# An antibody Fv on the helical face of a UPF0342 protein

The binder covers a largely helical surface of GX348_00890, a UPF0342 protein from Negativicutes. Exposed tyrosine, methionine and isoleucine side chains lie there among many acidic and basic ones. The binder is an antibody Fv, and both its VH and VL domains make contact.

Target sequence: MNIYDKAHELAKALKSSDEYRSFLVAKQAIDNDEQAKKMVKDFILKQMEIEYEIMSGKPEDKAKSEQIQQMYDLIAYNAKARDFLQAHMRFQRIMADVYKIIGESVAEGLDLFAKE

Starting design: VH: EVQLVQSGAEVKKPGSSVKVSCKASGYTFGTVAISWVRQAPGQGLEWMGEIDLLFDATYYAQKFQGRVTITADESTSTAYMELSSLRSEDTAVYYCARDRPSDKYIFHYWGQGTLVTVSS VL: NFMLTQPHSVSESPGKTVTISCTRSSGSVANDGVQWYQQRPGSAPTTVIYRNRTRPSGVPDRFSGSIDSSSNSASLTISGLKTEDEADYYCQSYDISTESTVFGGGTKLTVL

Computed backbone of the complex, before any changes:
């Protein structure tokens, strides 16, 4: 059993997935639209900021939740930005699910703090 | 603020169907999943299924496969759960619950519940 | 395919600390996030802990969560118990292999 052969099979499946192909199409459509790219970039960076704060144990920030909702409402009115964001979110969820499946399989061995 | 407002209580006869609605407000409806969870009197929480609006996909608990249908109308920000072939064991409070775009499968928001009573 | 097992009931006096366990039957609790919901009689559940230890806005810091990989369990700890904490508590996690949500059986907390 060769884990690198299986990794290549997984990579091929991801590359041929509808989610990845849709993401590439949406990326090409947005490439020349600086306004749409800025809207999506700002949203993604805000989302990462919120996620980082949650991972660090901070309580939820209502003002940031309201801000990201307002940013999303503006994106919804821009077809290229909306389509890119949705494709990006779908692909990121597929990647997160793949990482979760792998992590579940080896979780016992990767838990360096199990007996602390 | 996000709210989930469900339709009112229902009394049904065995063998009939019920359709419960769940109107969401104050969040990005098309990027979240809406789950349905029921609770029989004196019992625990039981997940029935969900509609994942980002992927336009539905998933059902095996117990309810074939009897439950979960749908949504994005134009009204409303999700629906229909349970068919009702039996007295289906008497329960039915909740809708949803996540956030960044917190998939974490039920941050719950509807107030809809009591469905199945009696002859 | 996994189950989450909780004690049926726990009780403790006001001002004291209680811990409610949630044991996962297969796979690793460390891999998936564990959520905790509080349900007072006649009310919808509310989230008190998610992703093992994160508190939503408005949840007092006397609520905390932890996981223990050696016993494959999660715990909800409530310190400084108040009579208003008397409720049913449910743990929950997502099973990616069956694409479904798993709830624990629930724990009735009595504050005496």
């Amino acid at each position: 059993m060769n884990i690198y052969d299986k990794a290549h099979e997984l990579a091929k499946a991801l590359k041929s997935s509808d989610e990845y192909r849709s993401f590439l199409v949406a990326k090409q459509a947005i490439d020349n639209d600086e306004q749409a790219k800025k809207m999506v970039k700002d949203f993604i960076l805000k989302q990462m900021e919120i996620e980082y704060e949650i991972m660090s144990g901070k309580p939820e920030d209502k003002a940031k939740s309201e801000q990201i909702q307002q940013m999303y409402d503006l994106i919804a009115y821009n077809a290229k930005a909306r389509d890119f964001l949705q494709a990006h979110m779908r692909f990121q969820r597929i990647m997160a699910d793949v990482y979760k499946i792998i992590g579940e399989s080896v979780a016992e061995g990767l838990d360096l703090f199990a007996k602390e | 603020e996000v709210q989930l407002v469900q339709s009112g209580a229902e009394v049904k006869k065995p063998g009939s169907s019920v359709k419960v609605s769940c109107k969401a407000s104050g969040y990005t409806f098309g990027t979240v999943a809406i789950s349905w969870v029921r609770q029989a009197p004196g019992q625990g929480l039981e997940w029935m299924g969900e509609i994942d609006l980002l992927f336009d996909a539905t998933y059902y608990a095996q117990k309810f496969q074939g009897r439950v249908t979960i749908t949504a109308d994005e134009s009204t920000s409303t999700a629906y759960m229909e349970l068919s072939s009702l039996r007295s064991e289906d008497t329960a409070v039915y909740y809708c619950a949803r996540d956030r775009p960044s917190d998939k499968y974490i039920f941050h928001y719950w509807g107030q519940g809809t009591l469905v009573t199945v009696s002859s | 395919n996994f189950m989450l097992t909780q004690p049926h009931s726990v009780s403790e006096s006001p001002g004291k600390t209680v811990t409610i366990s949630c044991t996962r039957s297969s796979g690793s609790v460390a891999n998936d996030g564990v959520q905790w919901y509080q349900q007072r009689p006649g009310s919808a559940p509310t989230t008190v802990i998610y992703r093992n230890r994160t508190r939503p806005s408005g949840v007092p810091d006397r609520f905390s969560g932890s996981i223990d990989s050696s016993s494959n369990s999660a715990s909800l700890t409530i310190s400084g118990l108040k009579t208003e904490d008397e409720a049913d508590y449910y743990c929950q996690s997502y099973d990616i292999s069956t694409e479904s949500t798993v709830f624990g059986g629930g724990t009735k907390l009595t504050v005496l």

Residues are numbered sequentially along each chain, not by an antibody scheme. All structures and binding effects described here are computed, and only experiments could confirm them. Each design is built on the current lead, the best design so far, and compared with it.

## The rim at CDR-L2 and CDR-H1

The first design carries VL P56->H in CDR-L2, where the proline only grazes target E60. Predicted binding is essentially unchanged, and the starting design remains the current lead. Histidine makes the same glancing contact, which suggests that neither ring contributes much.

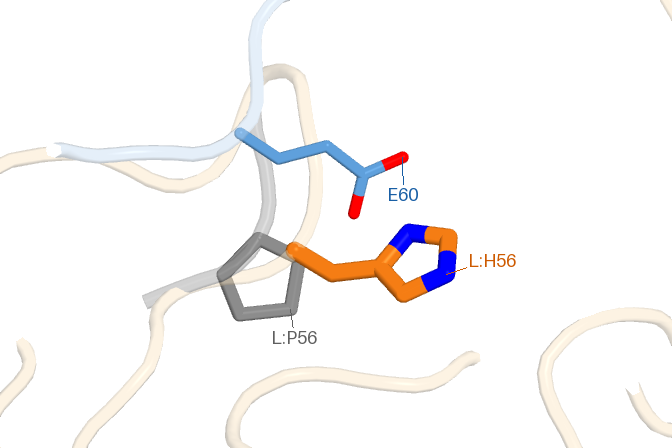
VL P56->H is shown beside target E60, with the old side chain in gray, the new one in orange and the target residue in blue. Throughout, dashed lines are the polar contacts of just the one model drawn; the text goes by what most predictions agree on, which may be fewer bonds.

In CDR-H1, VH T31->F replaces a threonine that rests against target Y72 and M89. Predicted binding is improved, and this design becomes the current lead. Phenylalanine keeps both partners, although VH T28 loses its contact with target Y72. A broad nonpolar ring probably covers tyrosine and methionine better than a small, partly polar side chain does.

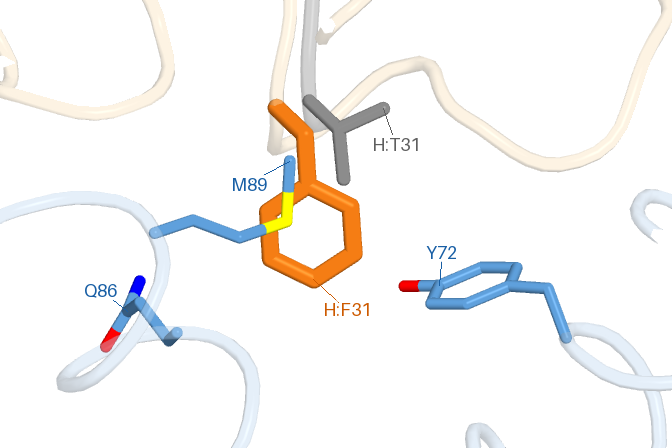
VH T31->F is shown with target Y72, Q86 and M89.

Nearby, VH T28->S removes a methyl group from a residue that now has no consistent partner. The predicted effect is neutral, and the current lead stands. The pose shifts: the serine and VH P101 meet target Y72, while VH L54 and the backbone of VH G30 reach target Q86. These added contacts bring no evident gain.

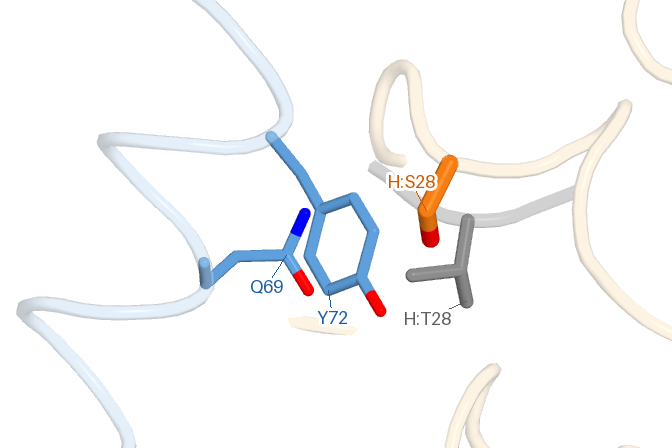
VH T28->S appears beside target Q69 and Y72.

## The helical stretch from target Q86 to A107

The next design combines VH T28->S + VH K104->P + VL N31->I. The threonine has no stable contact, the CDR-H3 lysine lies against the like-charged target R93, and the CDR-L1 asparagine skims target E104 and S105. The design scores above the current lead, and all three substitutions are carried forward.

In a shifted pose, proline touches target R93 without a competing charge, and isoleucine lies across target K100, G103 and E104. The serine only brushes target Q69 and Y72, while other VH residues gain contacts with target D73 and Q86. Since the serine alone is neutral, relief of repulsion or better CDR-L1 packing is the likelier cause, though the two cannot be separated.

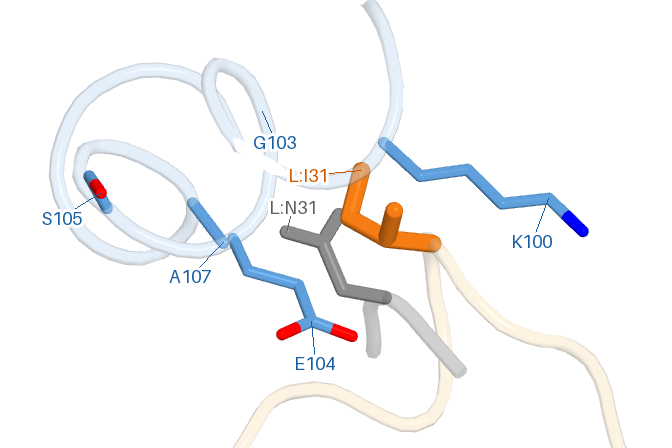
VL N31->I is shown with target K100, G103, E104, S105 and A107.

VH F55->P replaces a CDR-H2 ring that nestles against target R90, R93 and I94. Predicted binding is greatly reduced, and phenylalanine stays. The variant cannot be placed reliably on the target, so its contacts are unknown. It plausibly loses the cover that the ring gives to the isoleucine and the arginine stems, and proline may also distort the loop.

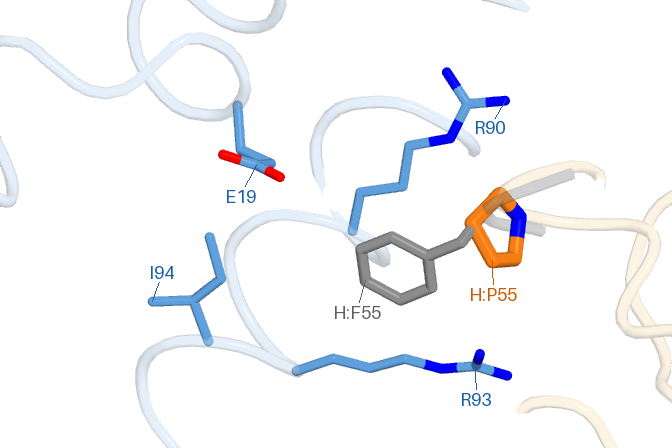
VH F55->P is drawn with target E19, R90, R93 and I94.

In CDR-L3, VL E99->K reverses the charge of a residue with no lasting target contact. The predicted effect is positive, and the lysine joins the current lead. It forms a salt bridge with target D97. The gain probably comes from offering that carboxylate an opposite charge in place of another acid.

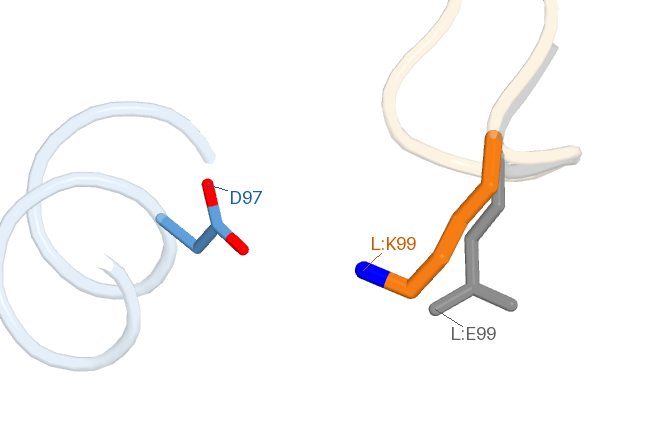
VL E99->K appears beside target D97.

VH L54->D alters a CDR-H2 leucine that lies against target Q86, M89 and R90 and shares a backbone hydrogen bond with that arginine. The design scores far below the current lead and is set aside. Aspartate has backbone hydrogen bonds with target Q86 and R90, and VH D56 gains a salt bridge to the latter. However, the leucine's packing disappears, along with CDR-H1 contacts to target Y72 and Q86. Nonpolar cover seems to matter more here than added polar bonds.

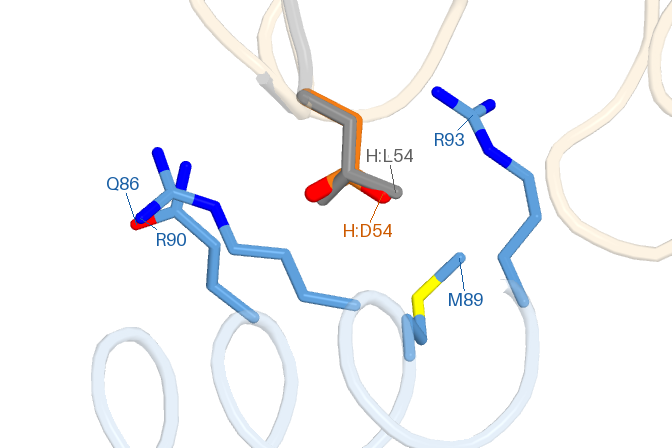
VH L54->D is shown among target Q86, M89, R90 and R93.

In CDR-L1, VL S28->D changes a serine in light contact with target E104 and A107. Predicted binding is reduced, so serine is retained. Aspartate touches the same residues just as lightly, but framework residue VL S69 loses its hydrogen bond and packing with target D111. That loss may be responsible, perhaps because an added acid suits this acidic neighborhood poorly.

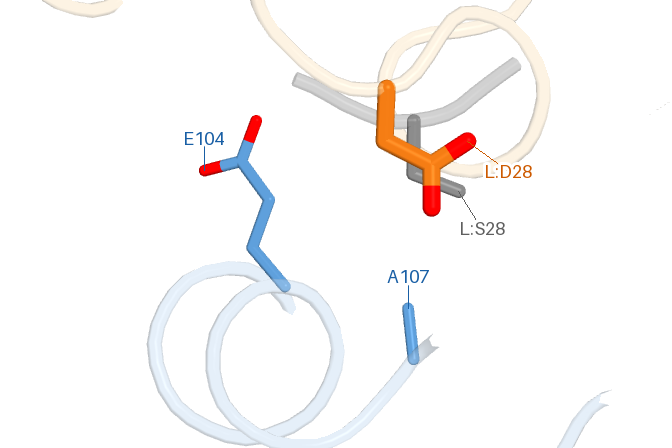
VL S28->D is drawn beside target E104 and A107.

VH L54->K + VL D32->E + VL S57->I spans three loops. The leucine contacts target Q86, M89 and R90, and the aspartate sits near the like-charged target E104. The serine touches target K62 and has a backbone hydrogen bond with target E60. The predicted effect is negative, and none of the three is kept.

Glutamate gains a salt bridge to target K100, while isoleucine lies against target E60 and K62 without the hydrogen bond. Lysine gives up target Q86 and brings its charge close to target R93, and VH F55 and P104 lose some packing. Disruption around the lysine would fit the earlier result with a charged residue there, but this design does not isolate it.

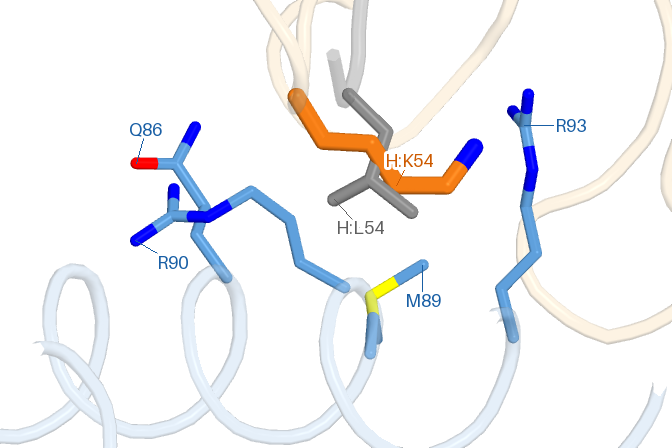
VH L54->K is shown with target Q86, M89, R90 and R93.

## Around the charges of target E51, E60 and R93

VH R100->K exchanges one base for another in CDR-H3, where arginine forms a salt bridge with target E60. The design scores below the current lead, which keeps its arginine. Lysine forms the bridge too, so the contacts do not explain the difference. The broader guanidinium group may offer better hydrogen-bond geometry.

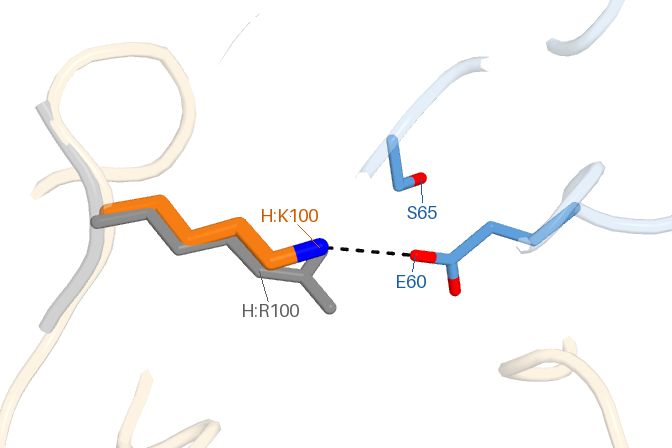
VH R100->K appears with target E60 and S65.

VH D52->T + VL D32->N neutralizes two acids, the first paired with target R93 and the second close to target E104. Predicted binding is sharply reduced, and the current lead stands. Threonine finds no steady partner, while asparagine gains a backbone hydrogen bond with target K100. Polar links to target E60, Q86 and E116 also disappear. Loss of the salt bridge to target R93 is a likely cause, although either substitution could contribute.

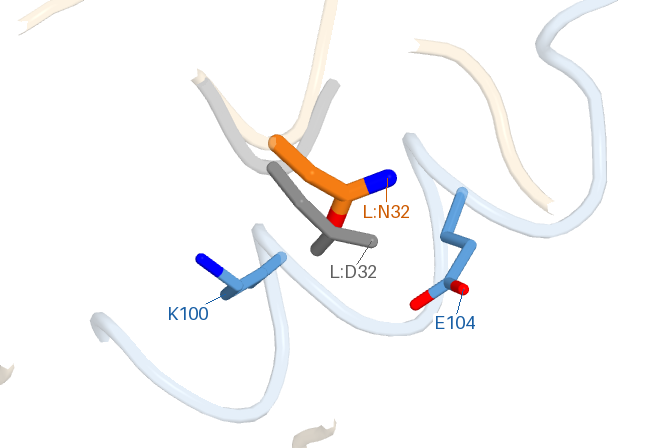
VL D32->N is shown near target K100 and E104, with the old binder laid onto the new pose.

Within CDR-H3, VH R100->P + VH Y105->F replaces the arginine that pairs with target E60 and a tyrosine hydrogen-bonded to target R93. The predicted effect is strongly negative, and both substitutions are dropped. Neither new residue holds a contact. The pose moves, with CDR-H1 gaining contacts at target F43 and I68 and losing others at target Y72, D73 and Q86. The missing polar bonds and a proline-constrained backbone may both play a part.

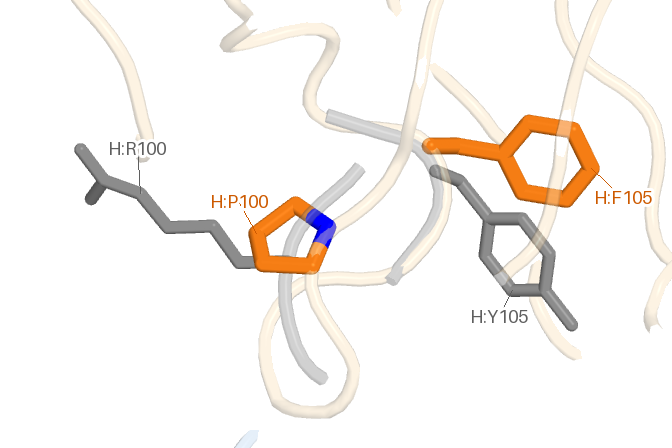
VH R100->P + VH Y105->F is shown with the old binder laid onto the new pose and no target residue near enough to draw.

In CDR-L2, VL R51->K + VL P56->H changes an arginine bridged to target E51 and the proline at the edge of target E60. Predicted binding is about unchanged, and the current lead is retained. Histidine remains peripheral, lysine makes no stable contact, and VL R24 loses its bridge to target E104. These salt bridges apparently add little, as is common for ion pairs exposed to water.

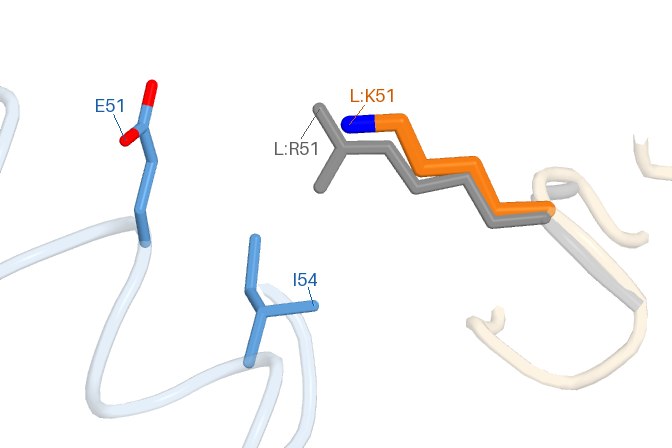
VL R51->K is drawn with target E51 and I54.

VH G26->Q + VH F55->D alters a CDR-H1 glycine that skims target Q69 and the ring covering target R90, R93 and I94. The design scores far below the current lead and is not taken further. Glutamine only brushes target D73. Aspartate forms a salt bridge with target R93, but the ring's packing is gone and VH P104 loses contact with that arginine. Together with the earlier proline variant, this points to a need for nonpolar bulk at VH position 55, though the glutamine is not tested alone.

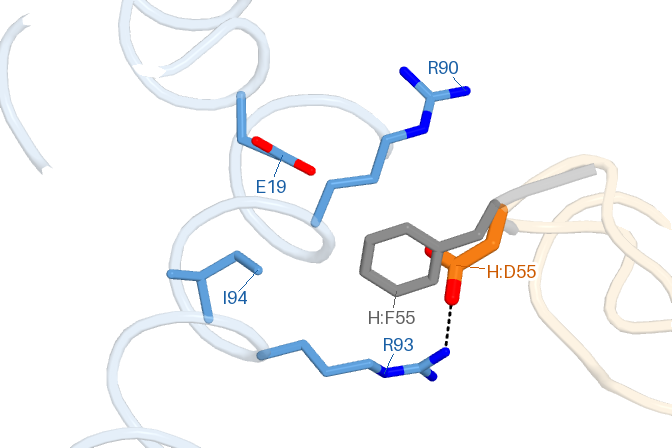
VH F55->D appears among target E19, R90, R93 and I94.

VH D52->R + VL R53->T changes two residues in salt bridges, with target R93 and E116 respectively. Predicted binding is reduced, and both original residues stay. Neither replacement engages the target consistently, and the links from VL K99 to target D97 and from VH G30 to target Q86 also break. An arginine is probably a poor partner for target R93, but its share of the loss is uncertain.

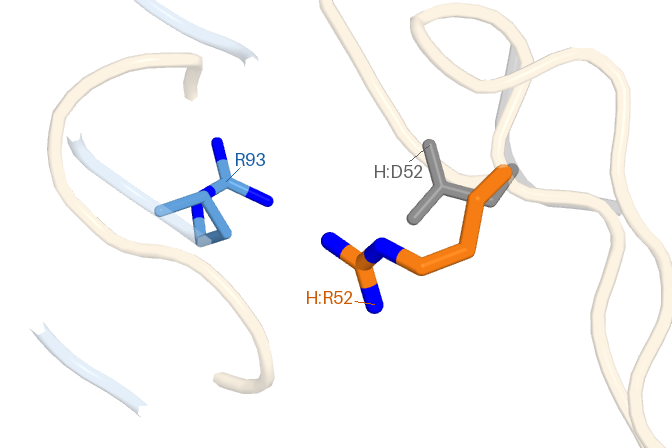
VH D52->R is shown with target R93.

## The VL loops at target K100 and I54

VL I31->F + VL P56->A replaces the isoleucine lying across target K100, G103 and E104, along with the proline that grazes target E60. The predicted effect is negative, and the current lead is kept. Phenylalanine reaches target G103, E104 and A107 but leaves target K100. A backbone hydrogen bond with target E60 passes from VL S57 to VL R55, and links to target Q86 and E116 are lost. The ring may fit this stretch less well than isoleucine, although an effect of alanine on CDR-L2 cannot be excluded.

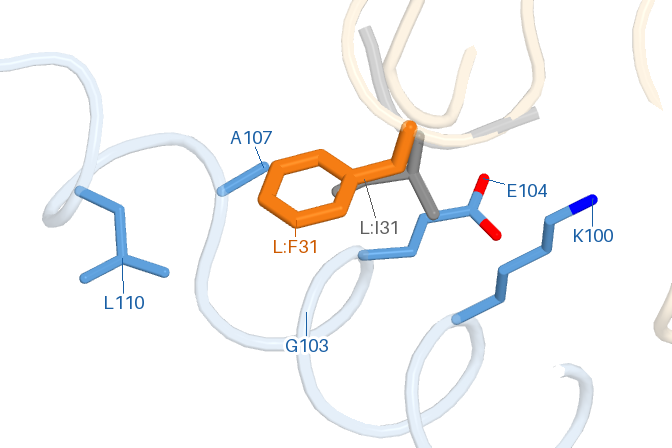
VL I31->F is drawn with target K100, G103, E104, A107 and L110.

VL D32->Y + VL T54->V changes the aspartate near target E104 and a CDR-L2 threonine resting on target I54. Predicted binding is improved, and the design becomes the current lead. Tyrosine lies against target K100, and valine keeps the contact with target I54. VL Y94 gains a hydrogen bond to target K100 and VL Y50 meets target E60, while some contacts with target E104 and E116 lapse. Removing a repulsion, covering the lysine's hydrocarbon stem and giving isoleucine a nonpolar neighbor could each help, so neither substitution takes sole credit.

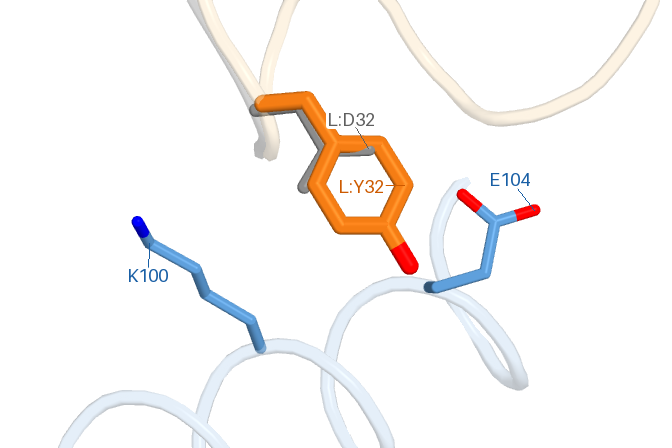
VL D32->Y appears beside target K100 and E104.

## The interface as a whole

This last design is the best overall and scores far above the start in predicted binding. It carries VH T28->S + VH T31->F + VH K104->P + VL N31->I + VL D32->Y + VL T54->V + VL E99->K, and its interface is modelled with confidence.

Final design: VH: EVQLVQSGAEVKKPGSSVKVSCKASGYSFGFVAISWVRQAPGQGLEWMGEIDLLFDATYYAQKFQGRVTITADESTSTAYMELSSLRSEDTAVYYCARDRPSDPYIFHYWGQGTLVTVSS VL: NFMLTQPHSVSESPGKTVTISCTRSSGSVAIYGVQWYQQRPGSAPTTVIYRNRVRPSGVPDRFSGSIDSSSNSASLTISGLKTEDEADYYCQSYDISTKSTVFGGGTKLTVL

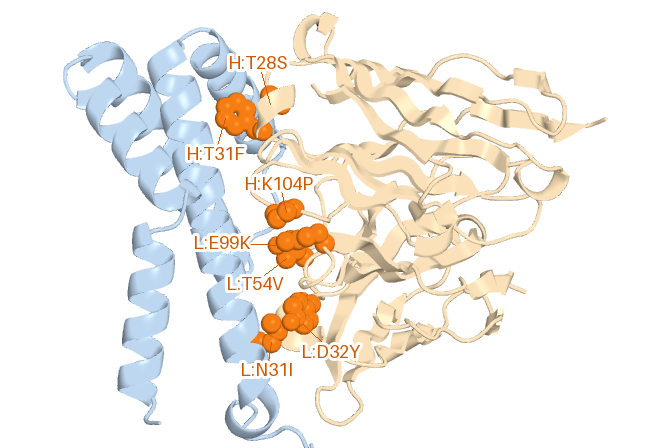
The final complex shows the target in pale blue and the binder in pale orange, with side chains that differ from the start as orange spheres.

The predictions favor substantial nonpolar side chains over the patch around target M89. VH F31 contacts target Y72, R82, L85, Q86 and M89, and VH L54 and F55 extend the cover to target R90, R93 and I94. On the evidence of combined substitutions, they also favor uncharged packing residues nearby: proline at VH 104 beside target R93, isoleucine and tyrosine at VL 31 and 32 over target K100, and valine at VL 54 against target I54.

Charge is favored at particular sites: arginine at VH 100 for target E60, lysine at VL 99 for target D97 and, less directly supported, aspartate at VH 52 for target R93. Serine at VH 28, lysine at VL 51 and histidine at VL 56 appear to make little difference.

The predictions disfavor charged residues at VH 54 or 55, proline at VH 55 and probably VH 100, and an acid at VL 28. Even on this highly charged surface, a new salt bridge is not predicted to make up for lost hydrophobic packing in CDR-H2.